# Editing a nanobody against a HIT domain-containing protein

The target, a HIT domain-containing protein from Planctomycetota: MSGPCIFCKITEGVIPSRRIYSDEHCTAFLDIAPLAPGHTLVVPRQHVTNLLDCSADALAAVTRALPRLATALVAATGATGLNLLQNSGASSGQVVMHLHFHLIPRRDGDGLGYRWNAGSYAPGEAESLQDLLIKQLQS

The starting binder, a 115-residue nanobody: QVQLQESGGGLVQPGGSLRLSCAASGSISRFLMMGWYRQPPGKQREWVATIFANGIIEYADSVKGRFAISRDNAKNTVYLQMNDLKPEDTAVYYCNAENRHRNSWGQGTQVTVSS

Backbone model:
């Protein structure tokens, strides 16, 4: 499928958004279904699907804006915490196939939760996986 | 919960016309774009046309000048007028609706162009 991309159209200004920041590498705008007030999406202008197909240079150019945006969000909302979330692939919850970072302001008692089922390794399993991962990174 | 229902498919002679409809129903979130895709026999699904919430329209090159997408906002329905149909337009046609959080598909309607 090679139809148009919603986030490309937003960065191009074709589809309107509540934009809060823009530079030559990225655009940031409010999520229209926010998990909390100030929930913001930060989106590269370049179309890359997610972290798995993004070059290091492209990623750096977009993520350079995150600290400034995070500081402004906390100041404006009075949040006491912040999540940075990026989903890669449908299994992680990615719906729009254009790389985007969520900045989600948090507060004690906000009801959002943040729990995943922790597991454990069988004997030797963690060491074997560690060795495999180190080998993959040497390729 | 977005429900999409296509209608209007059928058998038509080369050079003929058909009009497809896609009605949205249920608890409908805002649509930023709606469109049509098609899956020819033995091939992957391919994009055909898109209409955006602000009225902007885009077409795949293979259908420009022959197909026209339109929208009736009162009925939450998107249409695909297909003119000058060719055998290569034979496919199952799917309606798609997207916003920033949902990507919904209809069940499809068969279009067969055969002499």
């Amino acid at each position: 499928m090679s139809g148009p991309c919603i986030f490309c159209k937003i960065t191009e200004g074709v589809i309107p958004s509540r934009r809060i920041y823009s530079d030559e590498h990225c655009t940031a705008f409010l999520d229209i279904a926010p998990l909390a007030p100030g929930h913001t999406l930060v989106v590269p202008r370049q179309h890359v699907t997610n972290l798995l197909d993004c070059s290091a240079d492209a990623l750096a150019a977009v993520t350079r804006a995150l600290p400034r945006l995070a500081t402004a969000l906390v100041a404006a909302t009075g949040a006491t915490g912040l999540n940075l979330l990026q989903n890669s692939g449908a299994s992680s919850g990615q719906v729009v196939m254009h790389l985007h970072f969520h900045l989600i302001p948090r507060r004690d008692g906000d009801g959002l939760g943040y729990r995943w089922n922790a597991g454990s390794y069988a004997p030797g399993e963690a060491e074997s996986l560690q060795d495999l991962l180190i080998k993959q990174l040497q390729s | 919960q977005v429900q999409l229902q296509e209608s209007g498919g059928g058998l038509v002679q080369p050079g003929g016309s058909l009009r497809l409809s896609c009605a949205a129903s249920g608890s409908i979130s805002r649509f930023l774009m709606m469109g049509w895709y098609r899956q020819p026999p033995g091939k992957q699904r391919e994009w055909v046309a898109t209409i955006f919430a602000n009225g902007i329209i885009e077409y795949a090159d293979s259908v420009k000048g022959r197909f026209a997408i339109s929208r009736d906002n009162a009925k939450n329905t998107v249409y695909l007028q297909m003119n000058d149909l060719k055998p290569e337009d034979t496919a199952v046609y799917y309606c798609n609706a997207e916003n920033r959080h949902r990507n919904s598909w209809g069940q499809g309607t068969q279009v067969t162009v055969s002499s």

The nanobody's three binding loops, the CDRs, meet a largely nonpolar site. CDR1 covers target Pro4 and Ile6, CDR2 spans target Pro4, Lys9, Val14 and Ile15, and CDR3 reaches target Ile6, Phe7, Ile32 and Ala33. Numbering is sequential along each chain, with no antibody scheme.

All structures here are computer models, and their effects on binding are predicted, not measured. Each round is compared with the parent sequence, the best design so far.

## Phe52Gln

Would swapping the parent sequence for the Phe52Gln variant improve the binder? No, a large setback is predicted.

In CDR2, Phe52 rests against target Pro4, Lys9 and Ile15. With glutamine, the nanobody cannot be placed reliably. A flexible, polar amide is probably a poor substitute for the ring's broad nonpolar face, so Phe52 stays.

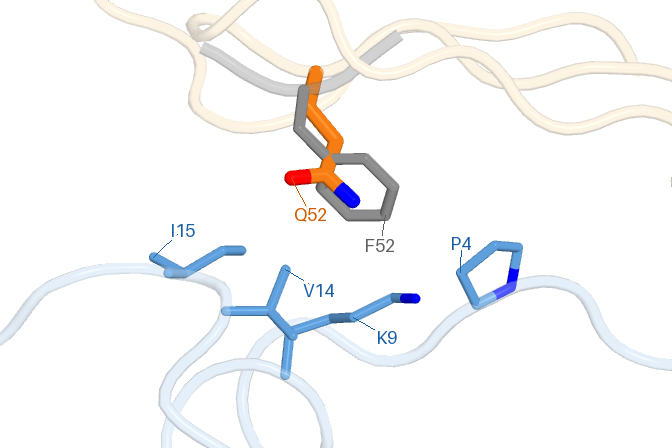
Phe52Gln, with the old side chain gray, the new one orange, and target Pro4, Lys9, Val14 and Ile15 blue. In every panel, a dashed line is a polar contact in that particular model; only those that persist from model to model count as bonds in the text.

## Met33Phe, Phe52Trp and Glu58Arg

True or false: with Met33Phe, Phe52Trp and Glu58Arg, the nanobody binds less tightly. True, predicted binding is far weaker, and none is kept.

CDR1's Met33 and CDR2's Phe52 share target Pro4, while nearby Glu58 forms a salt bridge with target Lys9. The variant yields no trustworthy complex. Larger rings might crowd the proline and arginine might repel the lysine, but these effects cannot be separated.

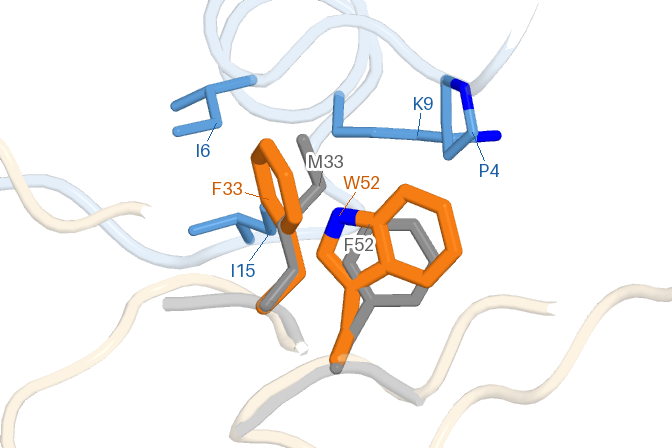
Phe52Trp and Met33Phe laid onto the parent's pose, beside target Pro4, Ile6, Lys9 and Ile15.

## Glu58Asp

How does Glu58Asp change affinity? The prediction is that it lowers it, so glutamate stays.

Aspartate keeps the salt bridge to target Lys9, but binder His101 loses touch with target Ala33. Charge alone seems insufficient: the shorter side chain may need a shift in the nanobody's seating to reach the lysine.

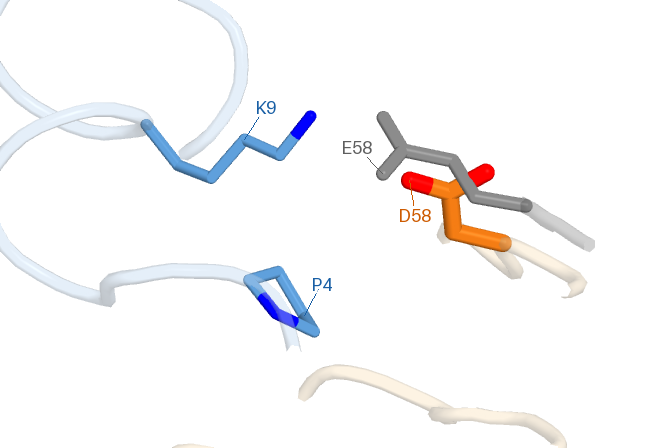
Glu58Asp beside target Pro4 and Lys9.

## Arg100Leu

True or false: Arg100Leu changes binding very little. False; modelled binding improves, and Leu100 joins the parent sequence.

Both side chains at this CDR3 position lie against target Phe7 and Ile32. Leucine probably suits these greasy neighbours because it covers them without drawing a charge out of water. Elsewhere, framework Trp47 picks up target Ser2, and binder His101 moves from target Ala33 to Asp31.

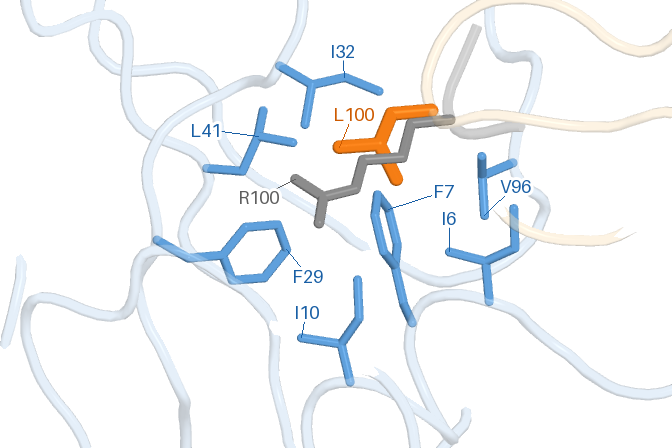
Arg100Leu among target residues including Phe7, Ile32 and Leu41.

## Phe52Gly and His101Tyr

Given Phe52Gly and His101Tyr, would the binder hold on more firmly? No, it is expected to hold far less firmly, and both are dropped.

Glycine removes the ring covering target Pro4, Lys9 and Ile15, while tyrosine replaces a histidine hydrogen-bonded to target Asp31. No dependable binding arrangement emerges. The resemblance to Phe52Gln suggests that losing the ring is enough, leaving the tyrosine's effect unknown.

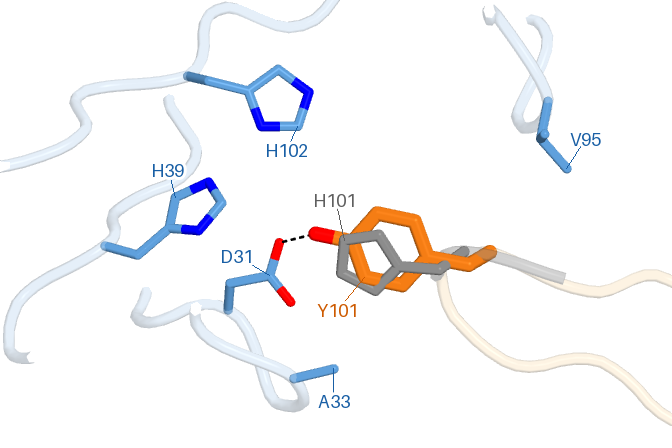
His101Tyr near target Asp31, Ala33 and His39.

## Leu32Ile and Thr50Asn

Would adopting Leu32Ile and Thr50Asn improve the binder? No, the computed change is lateral, and the parent sequence stands.

In CDR1, the new isoleucine keeps leucine's contact with target Ile6 and adds target Ile32. In CDR2, asparagine meets target Pro4 as threonine does. Framework Tyr37 gains target Gly3, while Trp47 loses target Ser2. These similarly sized replacements appear tolerated together.

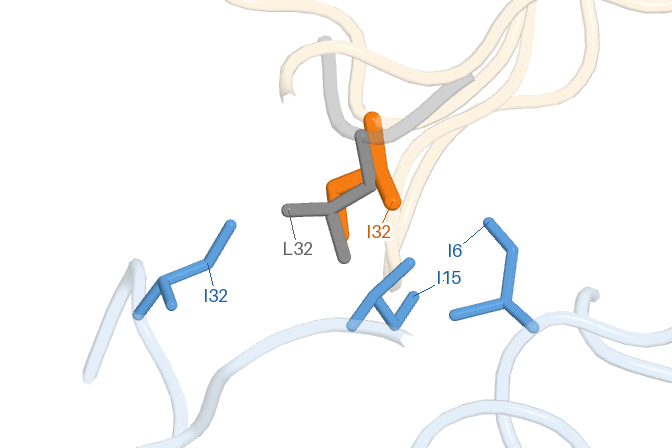
Binder Leu32Ile beside target Ile6, Ile15 and Ile32.

## Arg30Asn, Met33Thr and Leu100Val

True or false: the Arg30Asn, Met33Thr and Leu100Val variant binds less tightly. True, according to the prediction, so it is set aside.

Position 30 in CDR1 goes from no lasting contact to grazing target Ile32. Thr33 keeps target Ile6 but loses Pro4, and Val100 keeps target Phe7 but trades Ile32 for Leu41. The shorter side chains at 33 and 100 may fill the site less well, though neither is tested alone.

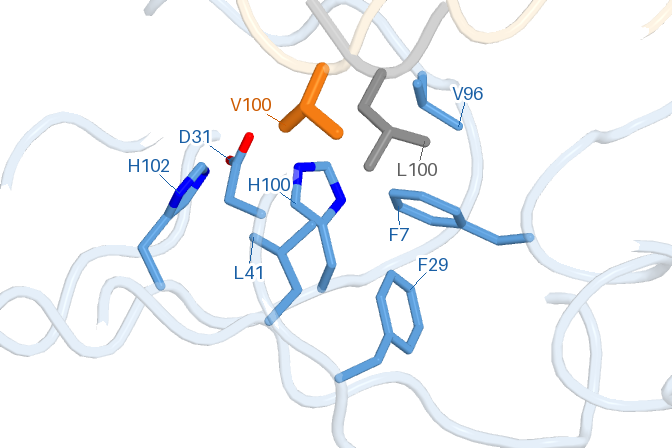
Leu100Val near target Phe7, Phe29 and Leu41.

## Asn54Thr, Glu98Gln and His101Tyr

How do Asn54Thr, Glu98Gln and His101Tyr change affinity? They are predicted to raise it, and all three carry forward.

In CDR3, Tyr101 keeps the hydrogen bond to target Asp31 and extends over Ala33, while Gln98 retains only a faint contact with target Ile6. In CDR2, Thr54 stays against target Pro16 but gives up a hydrogen bond to the Val14 backbone. Binder Met33, Tyr37 and Phe52 gain target Cys5, Gly3 and Val14, respectively. Broader packing and less charge beside target Ile6 may both help, but the credit belongs to the set.

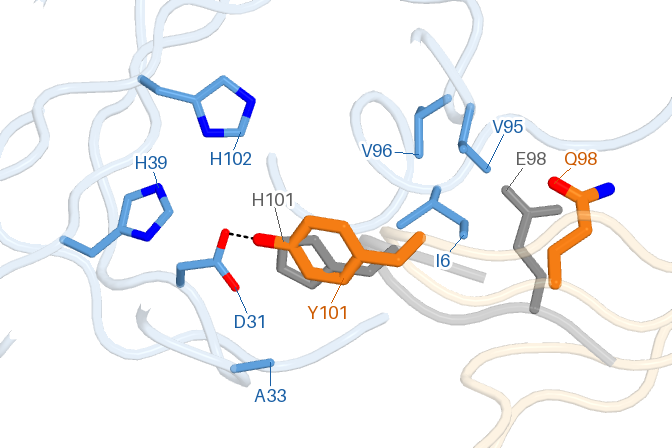
His101Tyr and Glu98Gln near target Ile6, Asp31 and Ala33.

## Thr50Met and Phe52Lys

True or false: Thr50Met with Phe52Lys changes binding very little. False; predicted binding deteriorates sharply, and neither is retained.

Both original residues touch target Pro4, and Phe52 also meets target Lys9, Val14 and Ile15. The variant's placement is uncertain. Lysine would bring positive charge near target Lys9 while removing the ring, and the longer methionine might add crowding.

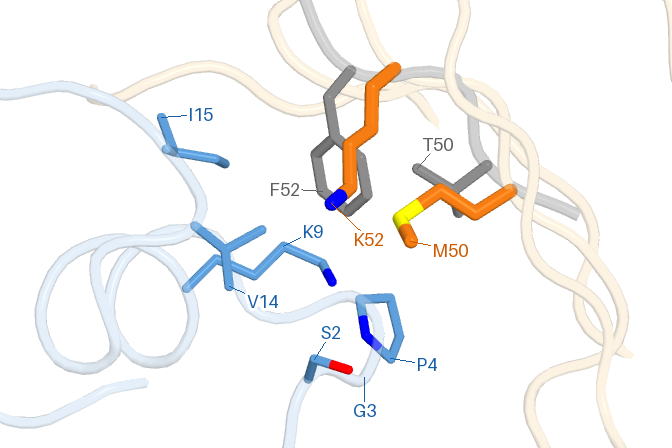
Phe52Lys and Thr50Met near target Pro4, Lys9 and Ile15.

## Tyr101Trp and Arg102Thr

With Tyr101Trp and Arg102Thr, would the binder grip more firmly? No, less firmly in the model, so the parent sequence remains.

Trp101 still hydrogen-bonds to target Asp31, but leaves Ala33 for target His39 and His102. Binder position 102, also in CDR3, only brushes target Val95 either way. Phe52 loses target Val14, hinting that the bulkier ring at 101 may shift the wider interface.

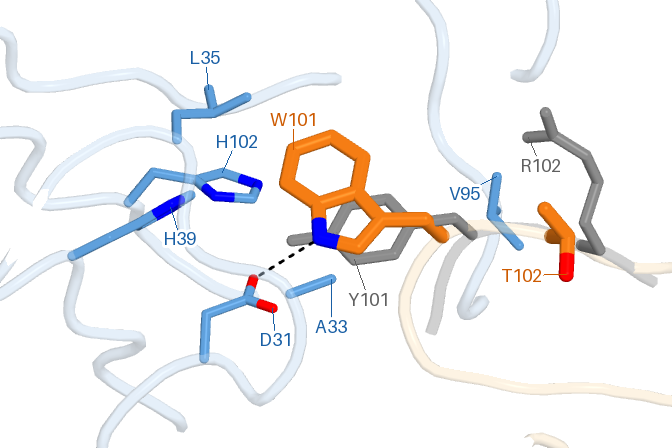
Tyr101Trp and Arg102Thr near target Asp31, His39, Val95 and His102.

## Ile56Phe and Arg102Lys

Would switching to Ile56Phe and Arg102Lys give a better binder? No, the pair is a predicted setback and is left behind.

In CDR2, Phe56 lies on target Val14 as isoleucine does, and Lys102 skims target Val95 like arginine. Binder Phe52, however, loses target Val14, perhaps because the new ring competes for that small surface.

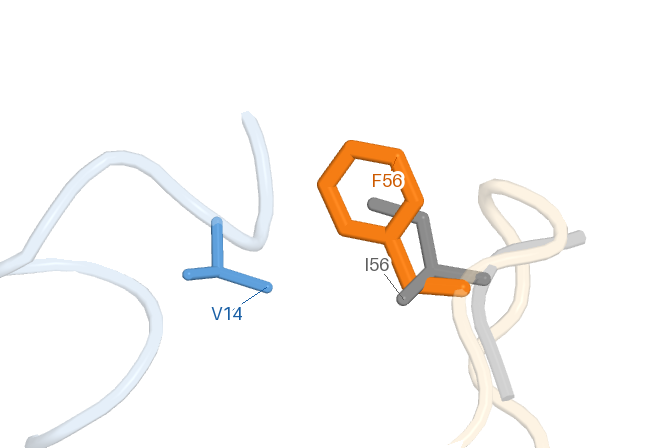
Ile56Phe beside target Val14.

## Asn103Glu

True or false: the Asn103Glu variant binds less tightly than the parent sequence. True, computed binding weakens, so asparagine stays.

Either residue at this CDR3 position hardly reaches target Val95. Binder Gln98 settles onto target Ile6, while Phe52 again loses target Val14. These small shifts do not clearly explain the result.

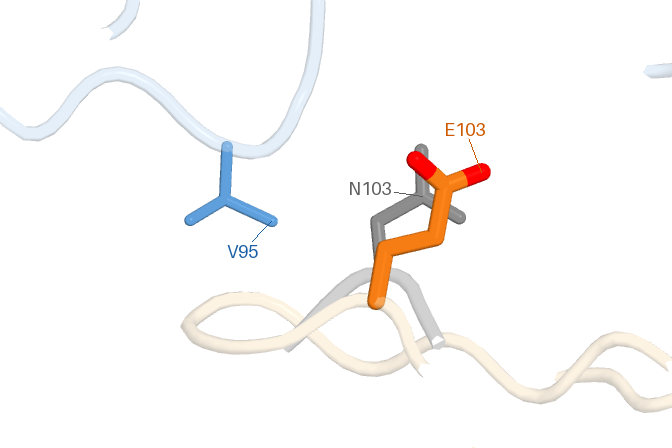
Asn103Glu beside target Val95.

## Met33Phe and Arg102Trp

What do Met33Phe and Arg102Trp do to affinity? They are expected to lower it greatly, and both are discarded.

Met33 fits against target Pro4, Cys5 and Ile6. Phenylalanine exchanges Cys5 for target Ile15, and binder Ile56 comes off target Val14. Trp102 loses even arginine's light touch on target Val95. A rigid ring may fit poorly where methionine can bend, although the tryptophan could contribute.

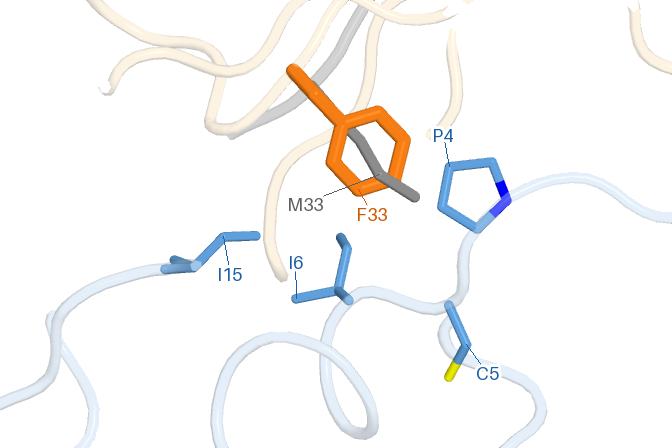
Met33Phe among target Pro4, Cys5, Ile6 and Ile15.

## Phe52Tyr and Ala53Ile

True or false: Phe52Tyr and Ala53Ile make little difference to binding. False; predicted binding improves, and both enter the parent sequence.

Tyr52 preserves the ring's contacts with target Pro4, Lys9, Val14 and Ile15. Its CDR2 neighbour Ile53 just reaches target Pro16, where alanine makes no consistent contact. Tyrosine adds a hydroxyl to the same ring shape and isoleucine adds nonpolar surface, but the contacts do not reveal which helps.

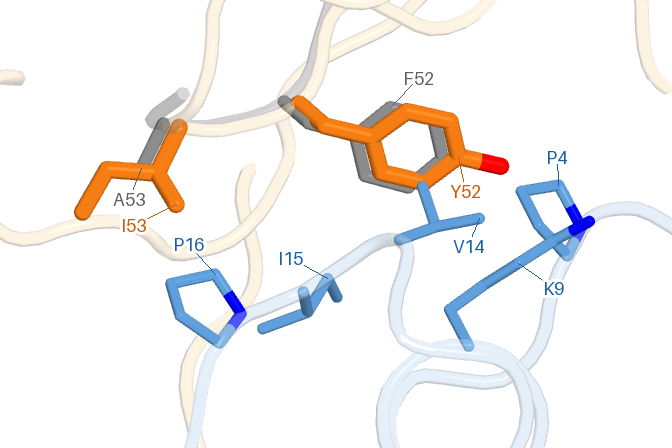
Phe52Tyr and Ala53Ile beside target Pro4, Lys9, Val14, Ile15 and Pro16.

## Leu100Asp, Tyr101Asp and Arg102Val

Would Leu100Asp, Tyr101Asp and Arg102Val give a firmer hold? No, the modelled hold is far weaker, and none carries forward.

Both aspartates sit near the negative charge of target Asp31. Asp100 still touches target Phe7 and hydrogen-bonds to the target's Ile32 backbone, but Asp101 loses tyrosine's hydrogen bond and packing. Val102 remains peripheral. Repulsion and lost nonpolar surface are plausible causes.

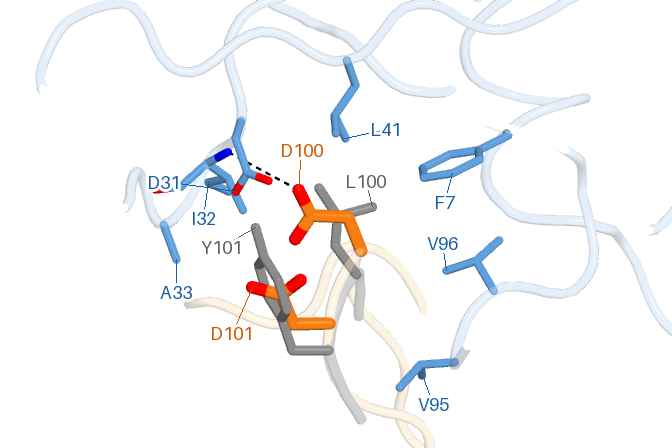
Leu100Asp and Tyr101Asp near target Phe7, Asp31, Ile32 and Ala33.

## Tyr52Trp and Leu100Arg

Would trading the parent sequence for the Tyr52Trp and Leu100Arg variant help? No, it is a large predicted setback and is not adopted.

Trp52 gains target Ile6 but loses Val14. Binder Met33 comes off target Pro4 and Cys5, and binder Leu32 off target Ile15, suggesting that the larger ring displaces CDR1. Arg100 adds contact with target Phe29 and a hydrogen bond to the target's Leu30 backbone, but returns a charge to nonpolar surroundings.

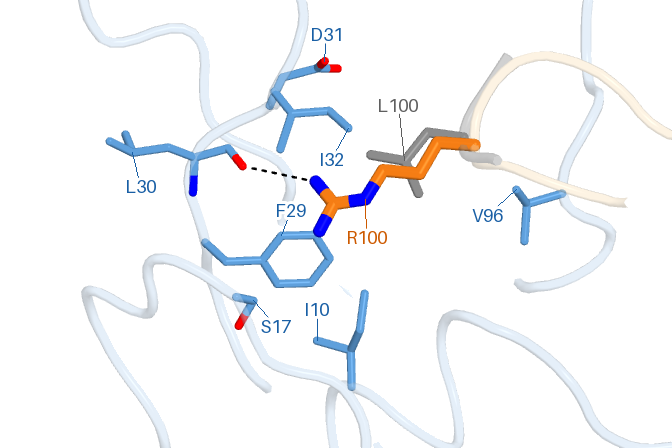
Leu100Arg near target Phe29, Leu30 and Ile32.

## What this target wants from a binder

The best design overall comes from round 14: QVQLQESGGGLVQPGGSLRLSCAASGSISRFLMMGWYRQPPGKQREWVATIYITGIIEYADSVKGRFAISRDNAKNTVYLQMNDLKPEDTAVYYCNAQNLYRNSWGQGTQVTVSS

It carries Phe52Tyr, Ala53Ile, Asn54Thr, Glu98Gln, Arg100Leu and His101Tyr. Its complex is modelled with confidence, and its predicted binding is far better than the starting nanobody's.

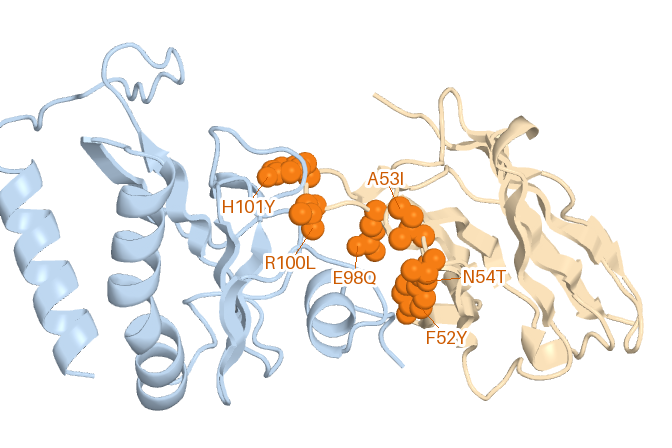
The final complex, with the target pale blue, the binder pale orange and side chains that differ from the start as orange spheres.

The predictions favor a single aromatic ring, phenylalanine or tyrosine, at binder position 52, covering target Pro4, Lys9, Val14 and Ile15. Every variant with glutamine, glycine, lysine or tryptophan there fares far worse, though only glutamine is tested alone. Around that ring, they favor flexible Met33 over target Pro4, Cys5 and Ile6, aliphatic Ile56 on target Val14, and glutamate's reach at 58 for target Lys9. Binder Leu32, Tyr37, Trp47, Thr50 and Thr54 complete this patch.

In CDR3, they favor nonpolar leucine at 100 against target Phe7 and Ile32, the only gain traced to a single replacement. Tyr101 appears to suit its place by hydrogen-bonding to target Asp31 while covering Ala33.

The same predictions argue against extra bulk at binder positions 33, 56 and 101, charge at 100, and acidic side chains near target Asp31 or at binder position 103. Much of that evidence comes from combined replacements, so it is firmer for each combination than for any one residue.